The target is a dTTP/UTP pyrophosphatase from Bacteroidota.

Target sequence: MENVITDILNPGKFRIVLASQSPRRRELLSQLGLSFEVASKDVDESFPPHLHPADAARYIAERKAREFSGDWPDALVITADTIVTIDGQILGKPADAAAARGMLHRLSGRAHEVITAVAFSWQGQIHVFHETTEVRFRALATWEIEHYITNYRPFDKAGAYGIQEWIGMAAIETVTGSYTNVVGLPTARVYQELQRIAGVLLRA

Starting nanobody (VHH), numbered sequentially along its chain: QLQLVESGGGLVQAGGSLRLSCTASGSYFAMGWFRQGPGKEREFVAVILSSGGIIYYVDSVKGRFTISRDNAKNTLYLQMNSLKSEDTAVYYCAAASGFLEEYQYWGKGTRVTVSS

All structures here are models, and the effects on binding are computed estimates that no experiment has checked.

## Step 1: Y103F

What does Y103F do, given that binder Y103 rests against target L201 and hydrogen-bonds to its backbone?

Computed binding goes down sharply, and the starting design remains the reference, the best design so far. The variant cannot be placed on the target with confidence. Phenylalanine keeps the ring and lacks only the hydroxyl, which suggests that the hydrogen bond is an important anchor.

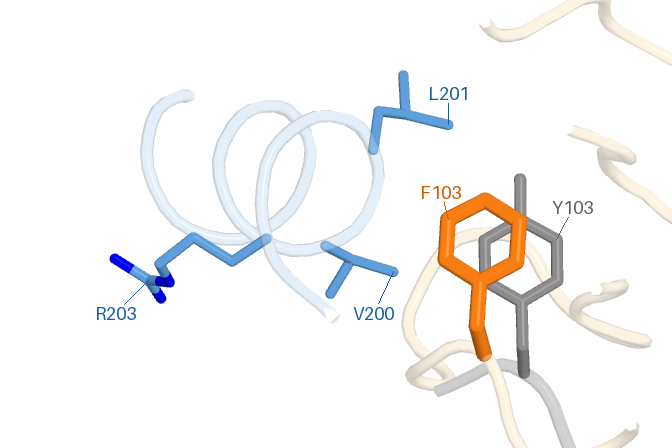
Y103F is shown with the old side chain in gray, the new one in orange, and target V200, L201 and R203 in blue. Each close-up shows one of several predicted models, with close polar atoms joined by dashes; a bond that most other predictions lack is treated as absent in the text.

## Step 2: L49I

Binder L49 lies against target W122 and Q123. What happens when L49I moves the branch in its side chain?

The prediction is about level, so the reference keeps leucine. I49 touches the same two residues, although binder S50 loses its hydrogen bond to target Q123. The site appears to accept either hydrophobic shape.

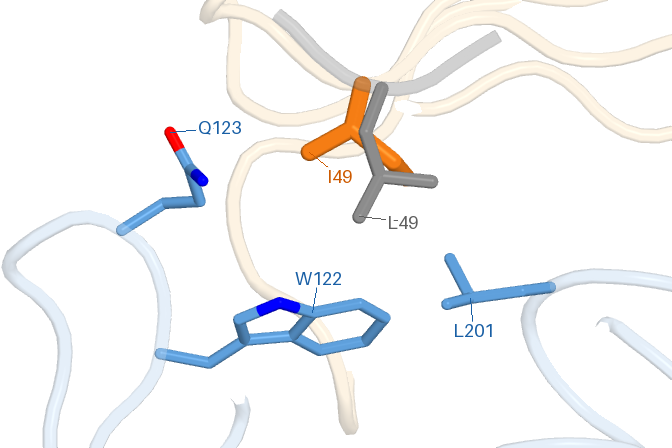
L49I is shown beside target W122, Q123 and L201.

## Step 3: I55D

Binder I55 only grazes target G12. How does I55D fare?

It comes out far behind the reference, with no reliable binding pose. So faint a contact does not explain the result. One possibility is that a charge in place of a hydrophobic side chain unsettles the nanobody around its own I54 and Y56, both of which touch the target.

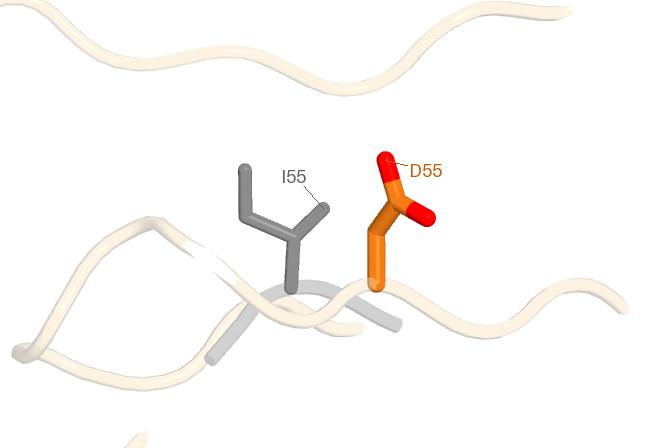
I55D is shown with no target residue near enough to be drawn.

## Step 4: G98Y+E101I

Binder G98 scarcely reaches target Q125, and binder E101 just brushes target V200. What follows from G98Y+E101I?

The pair is predicted to impair binding severely and is dropped. No convincing complex emerges. Tyrosine may crowd the loop or restrict a bend that glycine allows, while isoleucine removes a charge, but their effects cannot be separated.

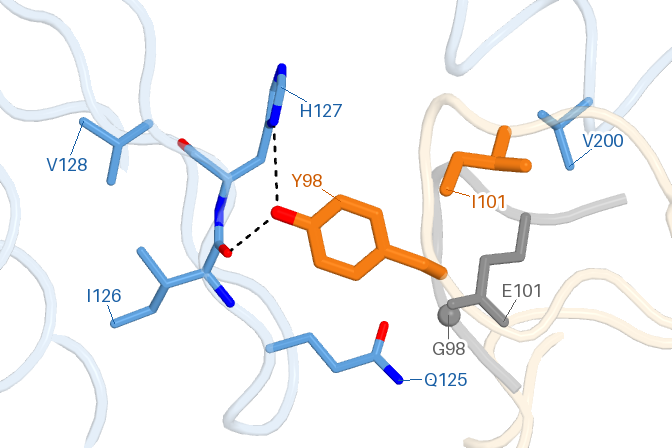
G98Y+E101I is shown with target Q125, I126, H127, V128 and V200.

## Step 5: L100R

What is the effect of L100R, where the binder's leucine nestles against target H127, R196 and I197?

The variant is far inferior by the score, and leucine stays. The model finds no dependable fit for it. Arginine would bring a long, positively charged side chain near target R196, so repulsion and poorer hydrophobic packing are plausible causes.

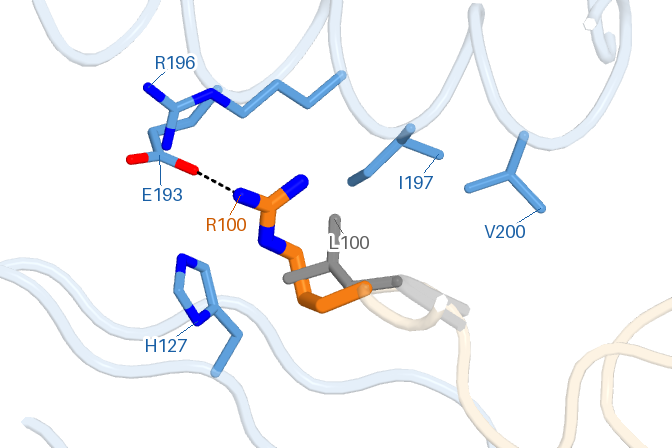
L100R is shown among target H127, E193, R196, I197 and V200.

## Step 6: V47I+L100I

Binder V47 has only marginal contact with target L201 and L202, while binder L100 sits on target H127, R196 and I197. How does V47I+L100I compare?

Computed binding falls steeply, and neither substitution is kept. The binder's position becomes uncertain even though both changes are conservative. Different branching at 100 or extra bulk at 47 could spoil a close fit, and either could be responsible.

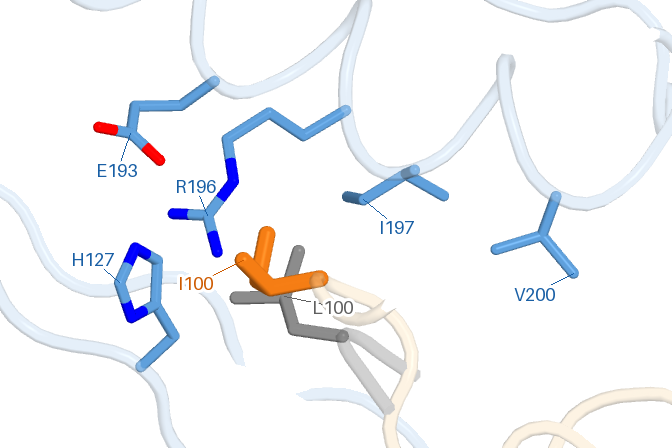
L100I is shown near target H127, R196 and I197.

## Step 7: I54Y

Binder I54 leans on target F14 and W122. What does I54Y bring?

It is predicted to improve binding greatly and becomes the reference. Y54 retains both aromatic partners, adds contact with target G12 and hydrogen-bonds to that residue's backbone. Elsewhere, binder Y56 gains a hydrogen bond to the backbone of target P11, and binder E102 settles against target V200. Tyrosine probably suits this spot because it offers both a ring for the aromatic patch and a hydroxyl for the adjoining loop.

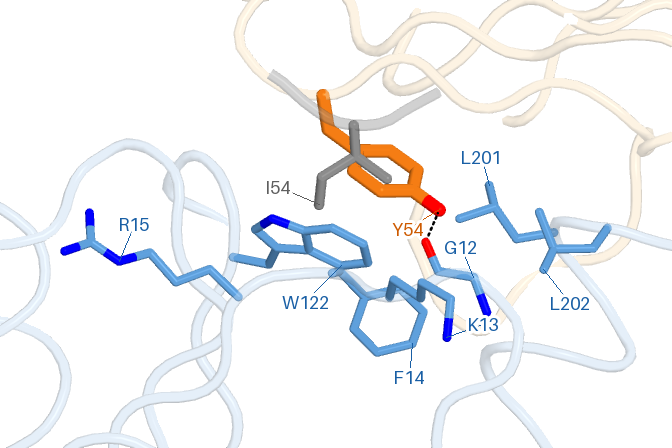
I54Y is shown with target G12, F14, W122 and their neighbors.

## Step 8: Y54L+Y56V

Binder Y54 contacts target G12, F14 and W122, and binder Y56 contacts target G12 and L202; each also hydrogen-bonds to the target backbone. Where does Y54L+Y56V land?

It comes out behind, so both tyrosines stay. L54 keeps target G12 and F14 but loses W122, while V56 still touches G12 and L202. Both hydrogen bonds disappear, as do the contacts of binder F29 with target Q125 and binder E102 with target V200. Smaller, nonpolar side chains seem to do only part of the tyrosines' job.

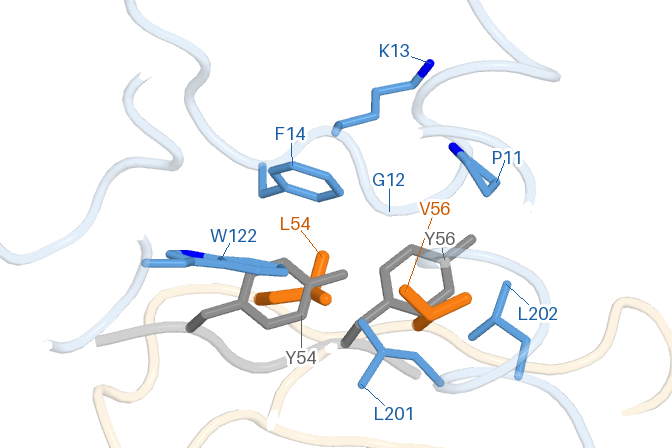
Y54L+Y56V is shown with target P11, G12, F14, W122 and L202.

## Step 9: S50L+L100K

Binder S50 hydrogen-bonds to target Q123, and binder L100 meets target H127, R196 and I197. What comes of S50L+L100K?

Computed binding goes down, and the reference stands. L50 makes no lasting contact. K100 touches target H127 and I197 and hydrogen-bonds to H127, but no longer lies against R196; binder E102 also loses target V200. The new bond apparently cannot offset the losses, though neither substitution can be singled out.

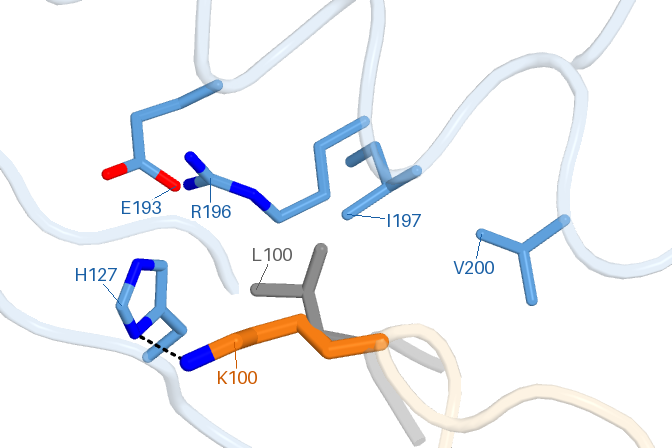
L100K is shown beside target H127, E193, R196 and I197.

## Step 10: L100G

What happens when L100G removes the binder side chain that contacts target H127, R196 and I197?

The variant is inferior by the score and is set aside. G100 only skims those residues and target E193, and the binder shifts. Its F29 leaves target W122 and Q123 for L201, its Y54 gains contact and a backbone hydrogen bond with that same leucine, and its F34 loses target R203. L100 therefore seems to help hold the whole interface in register.

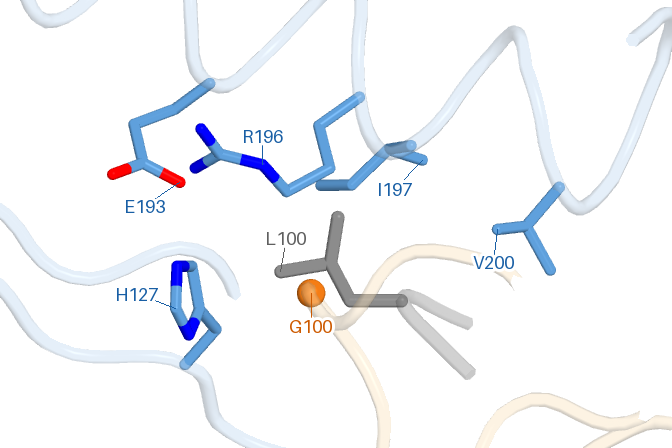
L100G is shown with target H127, E193, R196, I197 and V200.

## Step 11: Y54K+E102N

Binder Y54 hydrogen-bonds to target G12 and lies on F14 and W122, while binder E102 rests on target V200. How does Y54K+E102N turn out?

It is predicted to impair binding greatly and is not carried forward. K54 touches target K13 and F14, giving up G12 and W122, and N102 hardly reaches V200. Among other rearrangements, binder Y56 loses its hydrogen bond to target P11. Removing the tyrosine is a likely cause in light of step 7, but E102N may contribute.

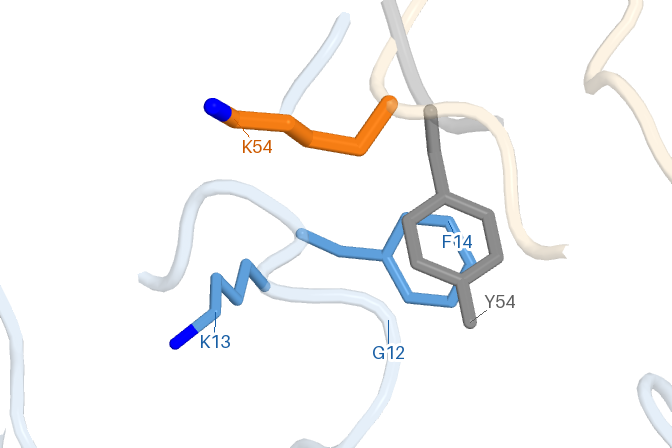
Y54K is shown near target G12, K13 and F14, with the old binder laid onto the new pose.

## Step 12: F29N+Y56V

Binder F29 covers target W122, Q123 and Q125, with a backbone hydrogen bond to Q123. Binder Y56 hydrogen-bonds to target P11 and touches G12 and L202. What does F29N+Y56V do?

It falls far behind the reference and yields no trustworthy pose. Y56V still allowed a defined complex in step 8, so the cause may be the loss of the F29 ring, alone or together with that of Y56.

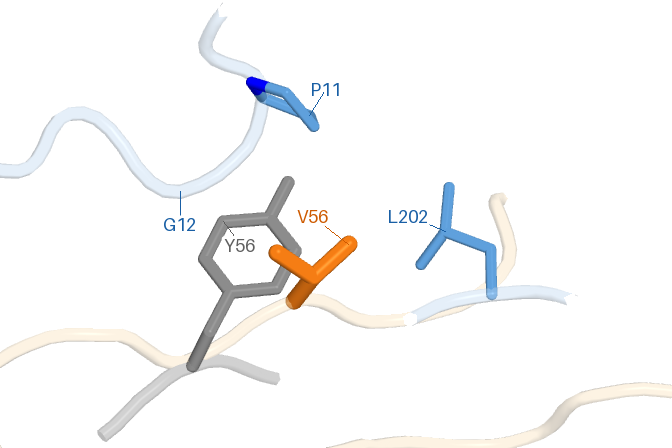
Y56V is shown next to target P11, G12 and L202.

## Step 13: Y103K

How does Y103K affect the spot where the binder's tyrosine touches target L201 and hydrogen-bonds to its backbone?

Computed binding drops heavily, and tyrosine stays. The model cannot settle on a bound arrangement. Lysine can donate hydrogen bonds but is flexible and charged; together with step 1, this suggests that the position needs both the ring and its hydroxyl.

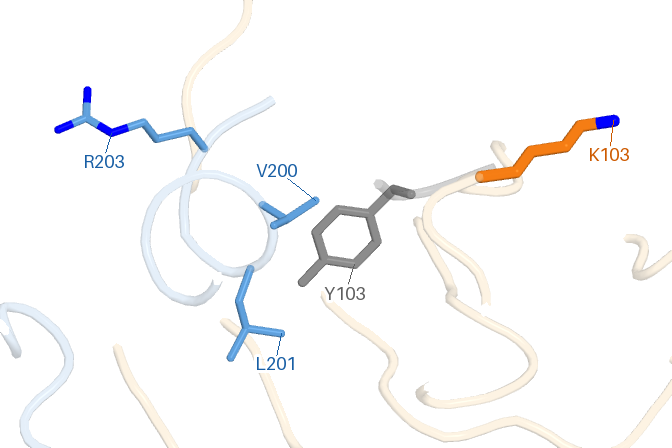
Y103K is shown near target V200, L201 and R203, with the variant laid onto the earlier design's pose.

## Step 14: S97T+F99M

Binder S97 makes a backbone hydrogen bond to target Q125, and binder F99 sits among target F120, W122, Q125, H127 and I197. What results from S97T+F99M?

The pair comes out ahead and joins I54Y in the reference. T97 preserves the hydrogen bond. M99 keeps all of phenylalanine's partners, adds target I126 and forms a backbone hydrogen bond to Q125, while binder Y54 now reaches target L201. Flexible methionine may let the loop lie closer to the target strand, although threonine could also help shape it.

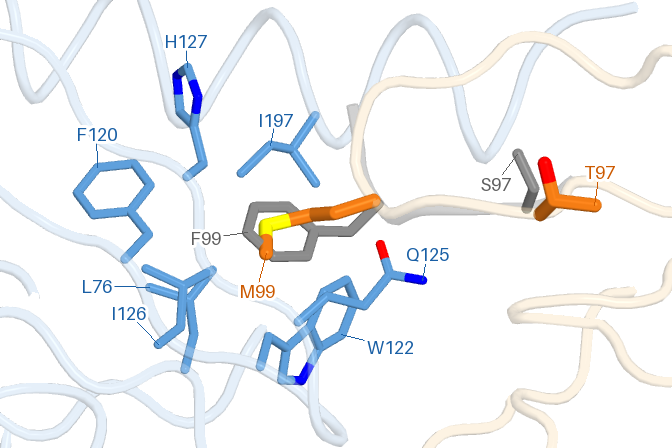
S97T+F99M is shown with target F120, W122, Q125, I126, H127 and I197.

## Step 15: A30R

Binder A30 makes only glancing contact with target L201. What changes with A30R?

Computed binding goes up, and the substitution enters the reference. R30 lies along target V200 and L201 and hydrogen-bonds to the backbone of V200. Arginine probably spans a gap that alanine cannot, offering a hydrocarbon stem for packing and a polar tip for the backbone.

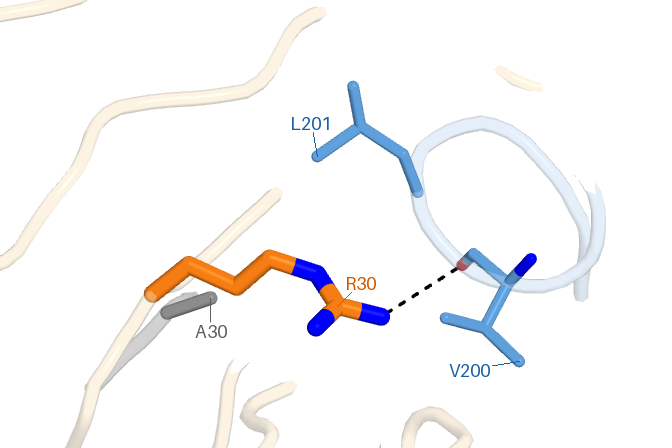
A30R is shown beside target V200 and L201.

## Step 16: F29H

Binder F29 lies across target W122, Q123 and Q125 and makes a backbone hydrogen bond to Q123. How does F29H compare?

It is predicted to impair binding, so phenylalanine stays. H29 touches the same residues but lacks the hydrogen bond. Binder S51 also stops packing against target Q123, and binder Y54 against target L201. The smaller, more polar ring probably seats this region less snugly.

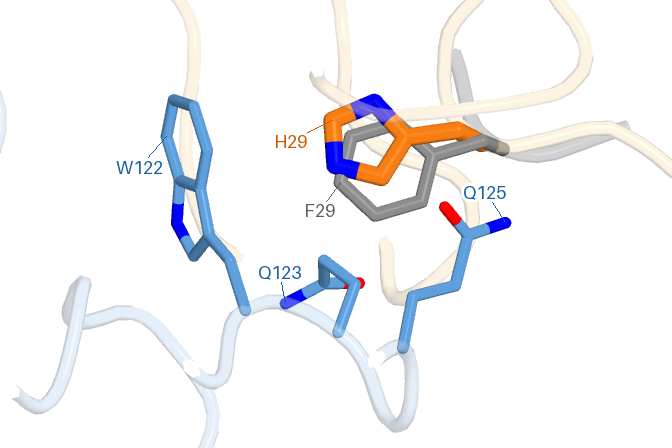
F29H is shown with target W122, Q123 and Q125.

## What does this target want from a binder?

The best design overall carries A30R+I54Y+S97T+F99M. It comes out far ahead of the start in the prediction, with a confidently modeled interface.

Final sequence: QLQLVESGGGLVQAGGSLRLSCTASGSYFRMGWFRQGPGKEREFVAVILSSGGYIYYVDSVKGRFTISRDNAKNTLYLQMNSLKSEDTAVYYCAAATGMLEEYQYWGKGTRVTVSS

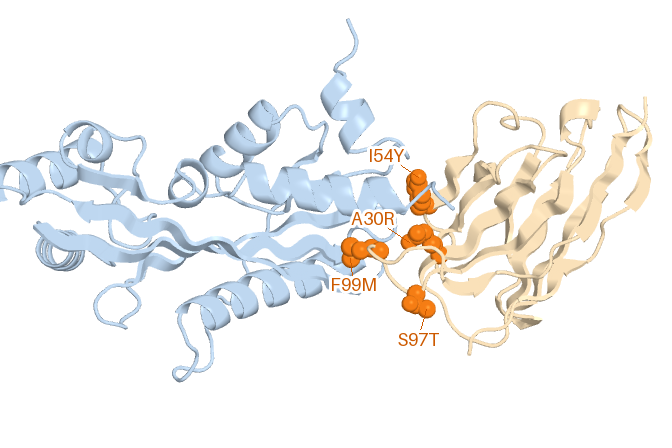
The whole final complex is shown with the target in pale blue, the binder in pale orange and the side chains that differ from the start as orange spheres.

The predictions favor hydrophobic packing around target F14, W122, I197 and L201, supported by hydrogen bonds to the target backbone. On the binder, that means tyrosines at 54 and 103, and probably 56, bonding to target G12, L201 and P11 respectively, and an arginine at 30 that reaches target V200. They also favor phenylalanine at 29, leucine at 100, and threonine at 97 paired with methionine at 99. Position 49 accepts leucine or isoleucine, and serine at 50 preserves a hydrogen bond to target Q123.

The predictions argue against replacing those tyrosines, making position 29 more polar, or putting a positive charge or glycine at 100. They also counsel care where target contact is minimal, since I55D and G98Y+E101I each carry a large computed cost.